# Nanobody swaps against the RaiA inhibitor from Parcubacteria

The target is the ribosome-associated translation inhibitor RaiA from the Parcubacteria group; the chain used here may be one domain of it. The binder is a nanobody of 126 residues. Every structure and every binding effect on this page is computed, and nothing has been measured.

Target sequence: MKILLKATNFSLTPAISDYIEEKIGGLAKFIPDHDSPAVEARVEVGRTTQHHQKGDVFRAEVNLKIPGQLLRAERETGDLYASIDAVHDEMKRQIISFKEKRISKKVRAARRAEI

Starting binder sequence: EVQLLESGGGLVQAGDSLRLSCAASGRTSSIAAMGWFRQAPGKEREFVAAIARIVDYTYYADSVKGRFTISRDNAKNTVYLQMNSLKPEDTAIYYCAARRRGRGRDWDIPDDYSYWGQGTQVTVSS

Predicted starting complex, target first:
Amino acid sequence: MKILLKATNFSLTPAISDYIEEKIGGLAKFIPDHDSPAVEARVEVGRTTQHHQKGDVFRAEVNLKIPGQLLRAERETGDLYASIDAVHDEMKRQIISFKEKRISKKVRAARRAEI
Amino acid sequence: EVQLLESGGGLVQAGDSLRLSCAASGRTSSIAAMGWFRQAPGKEREFVAAIARIVDYTYYADSVKGRFTISRDNAKNTVYLQMNSLKPEDTAIYYCAARRRGRGRDWDIPDDYSYWGQGTQVTVSS
């Protein structure tokens, strides 16, 4: 799985790159054919200025392209690593849900063909 | 196990360019990042540059920023170091190194790299 990483309003570090690989790269085990060139995650991390009255807010966003679907999650918290964790959890949920819907569609199509 | 094979070293003049290659073979799926270290005679091994395997992130030593560019071709399991505007101070043995997944604290510490090539000599004459 290829990961494109972009930062807004702060500088990327090796530690952030390592954490993105661990959490977002770790989603590959739930993705069939994750080594395919068609599987790509676009990750954006950033410091937002919308919440100046409460201090810095850190945003994480993932757009995961897989065959037949584009999945998206976005979270903001007061801690960048917590925002990445929250996006990871939501993205995992969406991947599992997509797989379950795909299996149910195949089962129904097979039943109709038999009749 | 991973084997690393460097190529592209040589003798050049100051101001010239040179491109190093490092081909990885074996269990390359265990690699989290690949990079370059260099060692001049009588000096300690120093970090040059590294690139993540999955994430499009690169990291450079201050002494080479703006002159050197690291890149990768994952289909070939190969990492490249483009060295421009070479100086006599760049003269060293250049070692390719690879870091295993789950072992990332600092990218510029040799002890965090599990696999090493044999090195390729780069000599820059004035």

Numbering runs sequentially along each chain, so binder positions do not follow an antibody scheme.

## The site and the starting binder

The starting binder sits where a target strand (Ile3 to Leu5), a loop (Leu12, Thr13) and a helix beginning at Pro14 come together. The strand and loop offer mostly nonpolar side chains and open backbone, while the helix shows acidic residues, notably Asp18 and Glu21.

CDR2 covers the strand and loop. Binder Ile54 and Asp56 pair backbone to backbone with target Ile3, and the Asp56 side chain also hydrogen-bonds to the backbone of Leu5. Val55 rests on Ile3, Leu5 and Glu21, Tyr57 covers Leu12 to Pro14 and Ser17, and Tyr59 lies on Pro14. CDR3 faces the helix: Arg99 forms a salt bridge with Asp18, Arg101 forms one with Glu21, and Trp107 contacts Pro14 and Asp18.

Each round applies its swaps to the running best.

## Round 1: V55Q + R101D + G104K

The interaction made by the V55Q + R101D + G104K variant is predicted to lose a great deal of strength against the running best, which stays as it is. The model finds no dependable pose, so there are no new contacts to compare. Before the swaps, Val55 sits on Ile3, Leu5 and Glu21, Arg101 pairs with Glu21, and Gly104 only grazes Asp18. One likely factor is charge: Asp101 would set a negative group against the acidic Glu21.

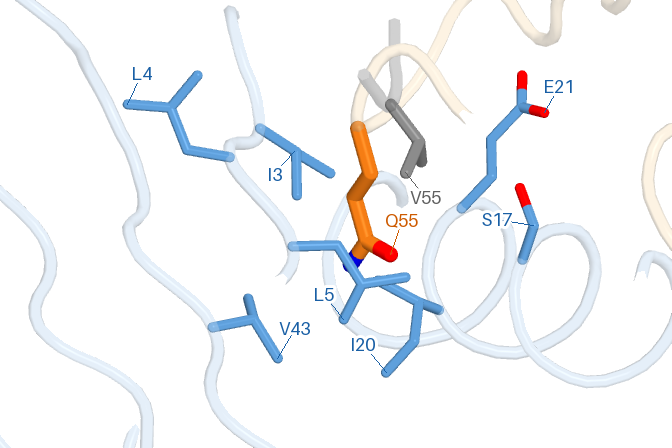
V55Q laid onto the earlier pose, old side chain gray and new one orange, near target Ile3, Leu5 and Glu21 in blue. The close-ups each come from a single predicted structure, whose polar contacts are dashed; the text follows the consensus of the predictions, so the two can differ.

## Round 2: V55L + D56E + R101K

Mutant V55L + D56E + R101K; predicted target binding is greatly diminished, and the running best stands. The pose shifts. Leu55 now touches Ile3, Ser17 and Ile20, while Glu56 keeps only Leu4, losing its bonds to Ile3 and Leu5. Lys101 merely brushes Asp18, and Tyr57 loses Thr13 and Pro14. New hydrogen bonds from Ile54, Gly102 and Trp107 do not make up for this. The longer side chains at 55 and 56 may fit poorly against the strand.

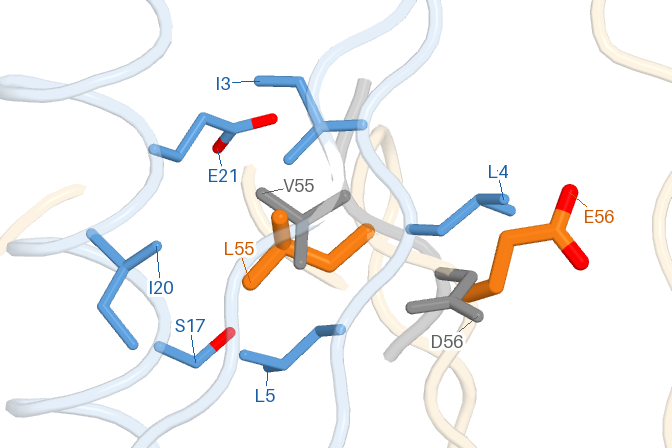
V55L and D56E beside target Ile3, Leu4, Leu5 and Glu21.

## Round 3: A32N + I54R + R99K

Were the binder to take on A32N + I54R + R99K, the predicted result would be an improvement in binding, so this variant becomes the running best. Asn32 hydrogen-bonds to Asp18, where Ala32 only skimmed Glu21. Arg54 keeps the backbone pairing with Ile3 and trades packing on that residue for a salt bridge with Glu21 and contact with Gly25. Lys99 preserves the salt bridge with Asp18. The gain probably reflects more polar and positive groups facing an acidic helix, though the three swaps are not separated.

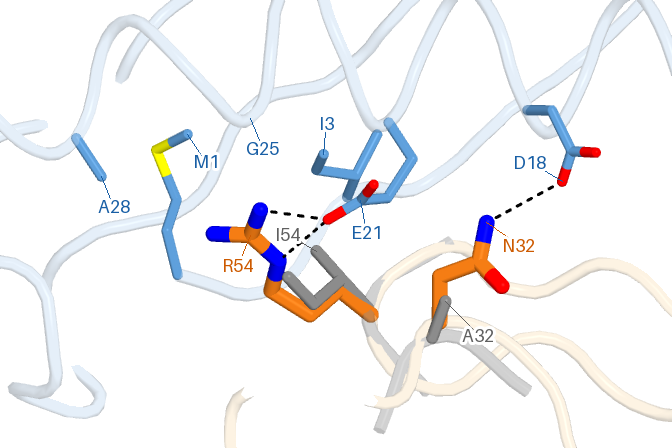
A32N and I54R near target Ile3, Asp18, Glu21 and Gly25.

## Round 4: Y59I + R101K + R105L

Carrying Y59I + R101K + R105L, the binder is, in relation to the running best, severely impaired in predicted binding, and the swaps are dropped. Ile59 only grazes Pro14, which Tyr59 had covered. Lys101 has no steady contact, although Arg101 had held Glu21. Leu105 touches the helix as lightly as Arg105 did. Since Lys keeps the positive charge, charge alone seems insufficient at 101; Arg's larger head group may matter.

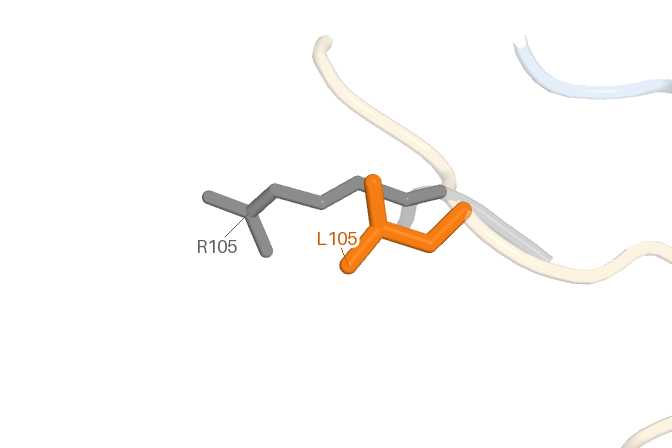
R105L in close-up, with no target residue near enough to be drawn.

## Round 5: Y57I + Y59G + G104A

Our calculations indicate that Y57I + Y59G + G104A strongly disfavors complex formation with the target, so the running best is kept. No reliable pose emerges. The two tyrosines had covered Leu12, Thr13, Pro14 and Ser17 between them, and Gly104 had only skimmed Asp18. The swaps remove both aromatic rings from this patch, a plausible reason for the loss, though the round cannot say which ring matters more.

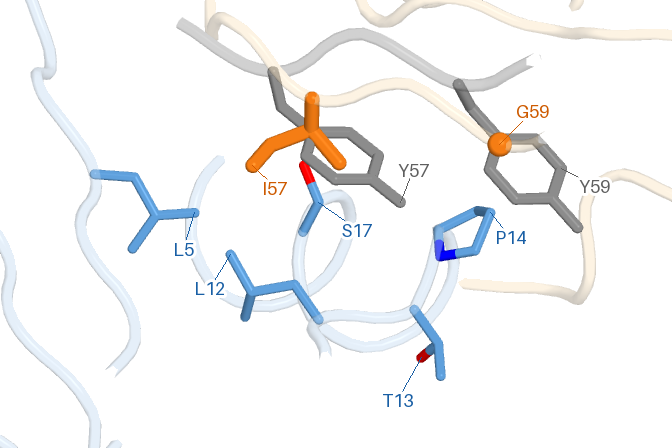
Y57I and Y59G beside target Leu12, Thr13, Pro14 and Ser17.

## Round 6: N32Y + D56W + R105V

N32Y + D56W + R105V likely disfavors complex formation, by a wide margin in the predictions, and the running best is unchanged. The model cannot place the variant dependably. Asn32 had bonded to Asp18, Asp56 had bonded to Ile3 and Leu5, and Arg105 had made only light contact with Pro14 and Ala15. The bulky Trp56 probably suits a spot held by a small polar residue badly, but Tyr32 may contribute too.

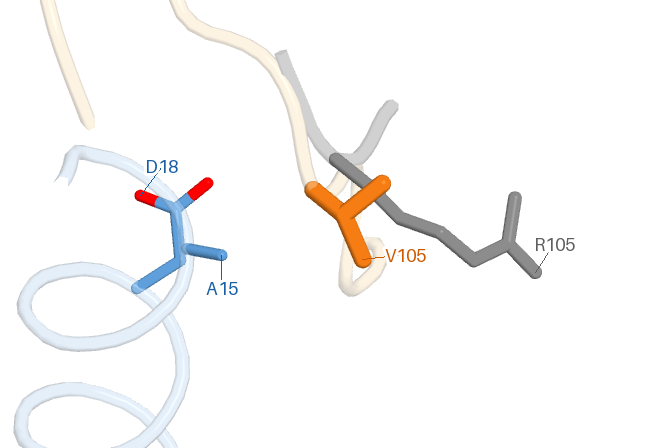
R105V laid onto the earlier pose, near target Ala15 and Asp18.

## Round 7: Y57E + Y59R + R101L

The interaction made by the Y57E + Y59R + R101L variant is predicted to lose much of its strength against the running best, which carries on. Again no trustworthy pose appears. Tyr57 and Tyr59 had covered the loop and Pro14, and Arg101 had held Glu21 by a salt bridge. Uncharged Leu101 cannot form that bridge, which may explain part of the loss.

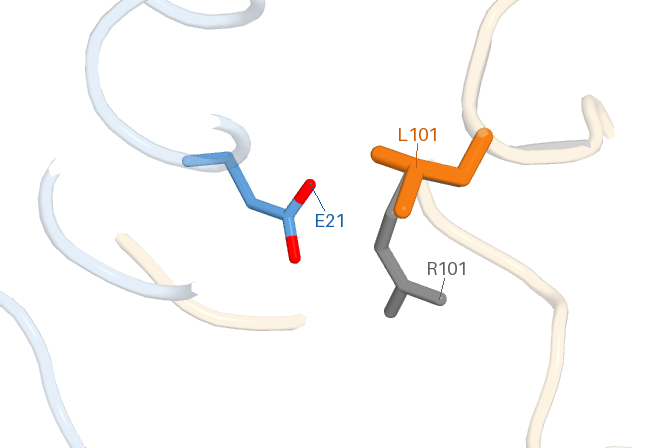
R101L laid onto the earlier pose, facing target Glu21.

## Round 8: A33V + D56S + D108G

Mutant A33V + D56S + D108G; predicted target binding is enhanced, and this variant becomes the running best. Ser56 keeps every contact Asp56 had: the backbone pairing with Ile3, the packing on Leu4 and the side-chain bond to the backbone of Leu5. Val33 just reaches Asp18, and position 108 touches nothing before or after. Tyr57 gains a hydrogen bond to the backbone of Leu12 and Trp107 gains Ser17, while Arg54 lets go of Glu21 and Gly25. Removing two negative charges from a binder that faces an acidic surface may help, but the swaps arrive together.

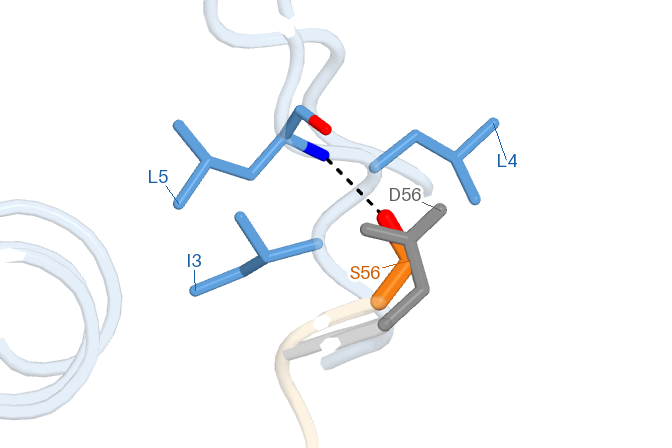
D56S beside target Ile3, Leu4 and Leu5.

## Round 9: A52I + R54F + Y59H

Were the binder to take on A52I + R54F + Y59H, the predicted result would be a heavy loss of binding, so the running best stays. No dependable pose is found. In the running best, Ala52 grazes Ser17, Arg54 pairs with Ile3 through its backbone and with Asp35 through a salt bridge, and Tyr59 covers Pro14. The extra bulk of Ile52 close to the helix is one possible cause.

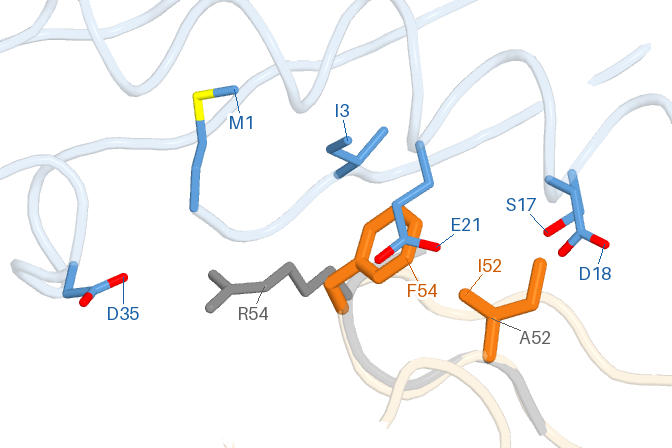
A52I and R54F laid onto the earlier pose, near target Ile3, Ser17 and Asp35.

## Round 10: N32G + S56D + Y57L

Carrying N32G + S56D + Y57L, the binder is, in relation to the running best, badly impaired in predicted binding, and nothing is carried forward. The pose is not dependable. Asp56 restores the starting residue, which once made the same contacts as Ser56, so it is unlikely to account for the whole drop. Gly32 has no side chain to bond Asp18, and Leu57 lacks both the ring and the hydroxyl of Tyr57, which had bonded to the backbone of Leu12.

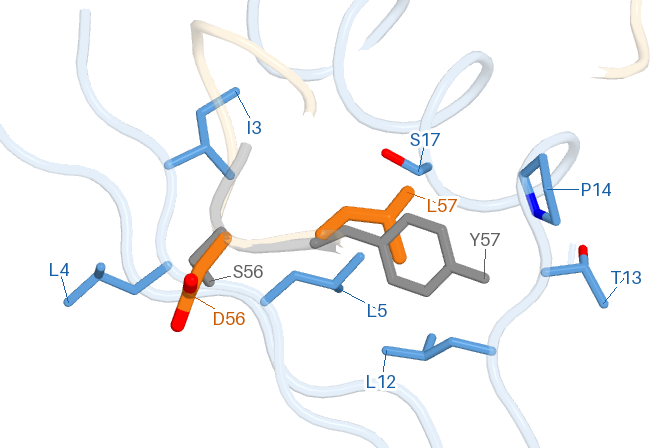
S56D and Y57L laid onto the earlier pose, near target Ile3, Leu5, Leu12 and Pro14.

## Round 11: Y59R + R101Y + R105M

Our calculations indicate that Y59R + R101Y + R105M strongly disfavors complex formation with the target; the running best holds. Here the contacts are visible. Arg59 still lies on Pro14. Tyr101 hydrogen-bonds to Glu21 but gives up the salt bridge, and Met105 keeps Ala15 and Asp18 but loses a salt bridge with Glu22. Losing positive charge beside the acidic helix probably hurts, most plausibly at 101.

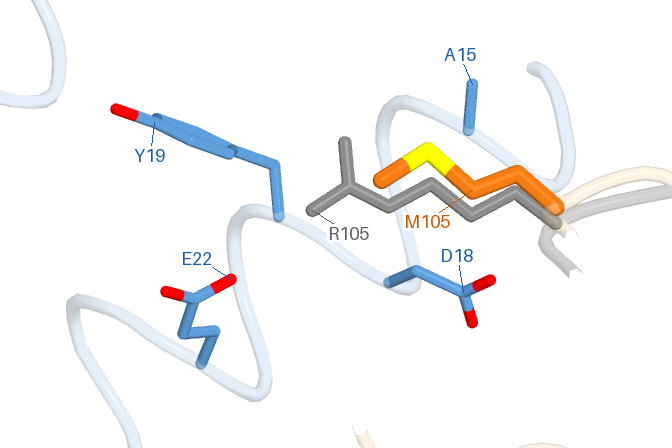
R105M near target Ala15, Asp18 and Glu22.

## Round 12: N32H + S56L + Y59F

N32H + S56L + Y59F likely disfavors complex formation, with a large predicted drop, and is set aside. His32 bonds to both Asp18 and Glu21, Phe59 still covers Pro14, and Arg54 regains its salt bridge with Glu21. Leu56 keeps the backbone pairing with Ile3 but, being nonpolar, cannot bond to the backbone of Leu5. That lost bond may matter, yet the contacts do not fully explain so large a drop.

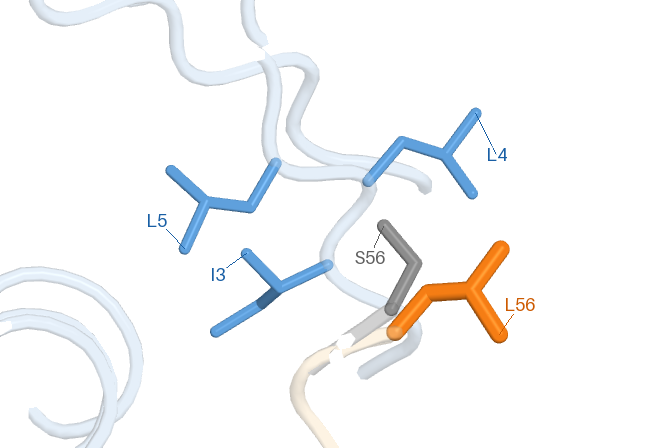
S56L beside target Ile3, Leu4 and Leu5.

## Round 13: R54I + R100L + R105T

The interaction made by the R54I + R100L + R105T variant is predicted to keep roughly the strength of the running best, which is retained. Ile54 swaps the salt bridge with Asp35 for packing on Glu21 and keeps its backbone pairing with Ile3. Thr105 still touches Ala15 and Asp18 without the bridge to Glu22. Position 100 has no steady contact either way. These two salt bridges appear to add little overall.

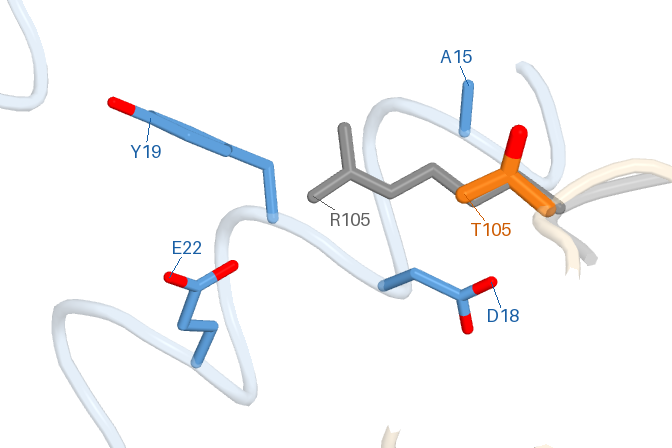
R105T near target Ala15, Asp18 and Glu22.

## Round 14: A52Y + R54Q + Y57G

Mutant A52Y + R54Q + Y57G; predicted target binding is greatly diminished, and the running best remains. The model settles on no clear pose. Gly57 removes the whole side chain that had covered Leu12, Thr13, Pro14 and Ser17, a likely contributor. Tyr52 also puts a large ring where Ala52 only grazed Ser17.

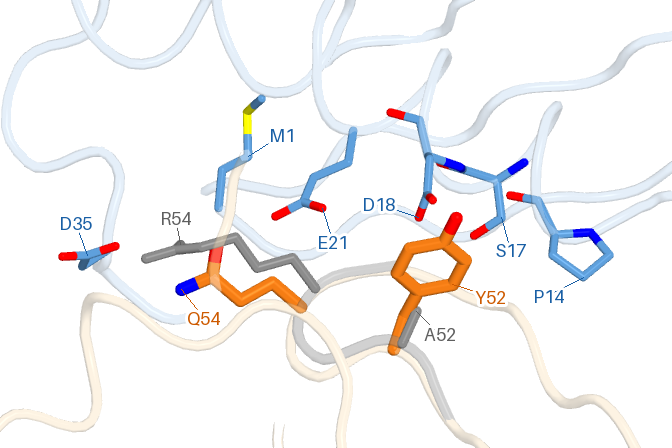
A52Y and R54Q laid onto the earlier pose, near target Ser17, Glu21 and Asp35.

## Round 15: R54I + I109N + D112N

Were the binder to take on R54I + I109N + D112N, the predicted result would be essentially no change in binding, so the running best is not replaced. Ile54 keeps its backbone pairing and packs on Ile3 and Glu21 in place of the bridge to Asp35. Positions 109 and 112 lack steady contact before and after, and Arg105 additionally reaches Tyr19. Nonpolar packing at 54 probably offsets the lost charge pairing.

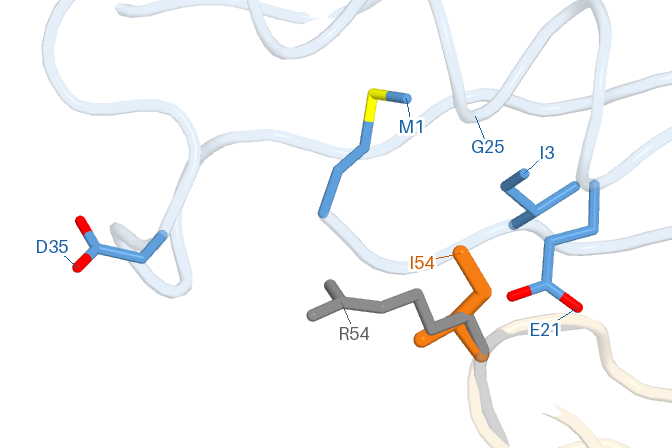
R54I near target Ile3, Glu21 and Asp35.

## Round 16: V55R + S56D + Y57N

Carrying V55R + S56D + Y57N, the binder is, in relation to the running best, severely impaired in predicted binding, and the running best stands. No reliable pose results. Val55 had rested on Ile3, Leu5 and Glu21, and Tyr57 had covered the loop. A large charged Arg55 probably suits the nonpolar strand side chains poorly, and Asn57 has no aromatic ring.

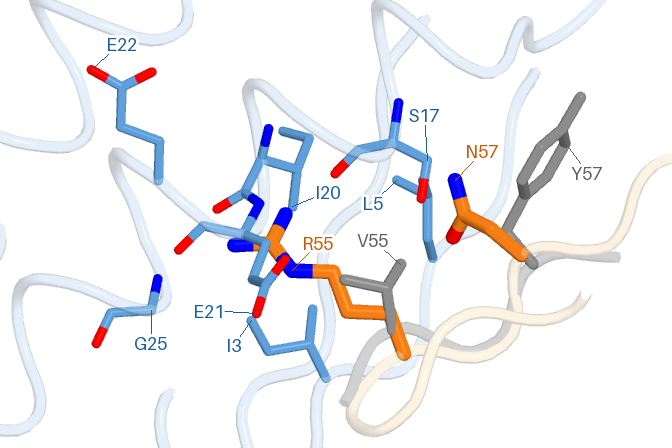
V55R and Y57N laid onto the earlier pose, near target Ile3, Leu5 and Glu21.

## The overall best

The best design is the variant from Round 8. It differs from the start by A32N, A33V, I54R, D56S, R99K and D108G, and is predicted to bind better than the start.

Final binder sequence: EVQLLESGGGLVQAGDSLRLSCAASGRTSSINVMGWFRQAPGKEREFVAAIARRVSYTYYADSVKGRFTISRDNAKNTVYLQMNSLKPEDTAIYYCAAKRRGRGRDWGIPDDYSYWGQGTQVTVSS

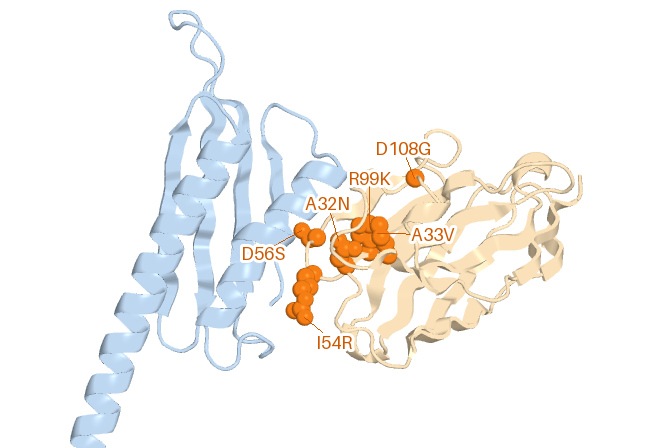
The whole final complex, target pale blue and binder pale orange, with the changed side chains as orange spheres.

## What this target wants from a binder

The predictions favor a CDR2 that lies closely along the strand and loop. Position 55 wants a compact nonpolar residue: Val stays, while Gln, Leu and Arg all appear in losing sets. Position 56 wants something small and polar that can bond to the backbone of Leu5. Ser does this without Asp's charge, and Glu, Trp and Leu fare badly in company. Tyr57 looks central, since Ile, Glu, Leu, Gly and Asn all come with large predicted losses. Tyr59 also looks worth keeping, though Arg and Phe there still cover Pro14, so their partners may be to blame. Position 52 is best left small.

Toward the acidic helix, the predictions favor Arg at 101, where Asp, Lys, Leu and Tyr all sit in losing sets. A positive residue at 99, Arg or Lys, holds Asp18, and Asn32 adds a hydrogen bond to it. Trp107 is never varied, so its contacts with Pro14 and Asp18 are untested.

Position 54 is more forgiving: Arg and Ile are predicted to serve about equally well, as long as the backbone pairing with Ile3 survives. Position 105 accepts Thr in one neutral set. What to avoid is added bulk against the strand, lost aromatic rings over the loop, and negative charge facing Asp18 and Glu21. Because swaps always come in threes, these are leanings for single positions, not proofs.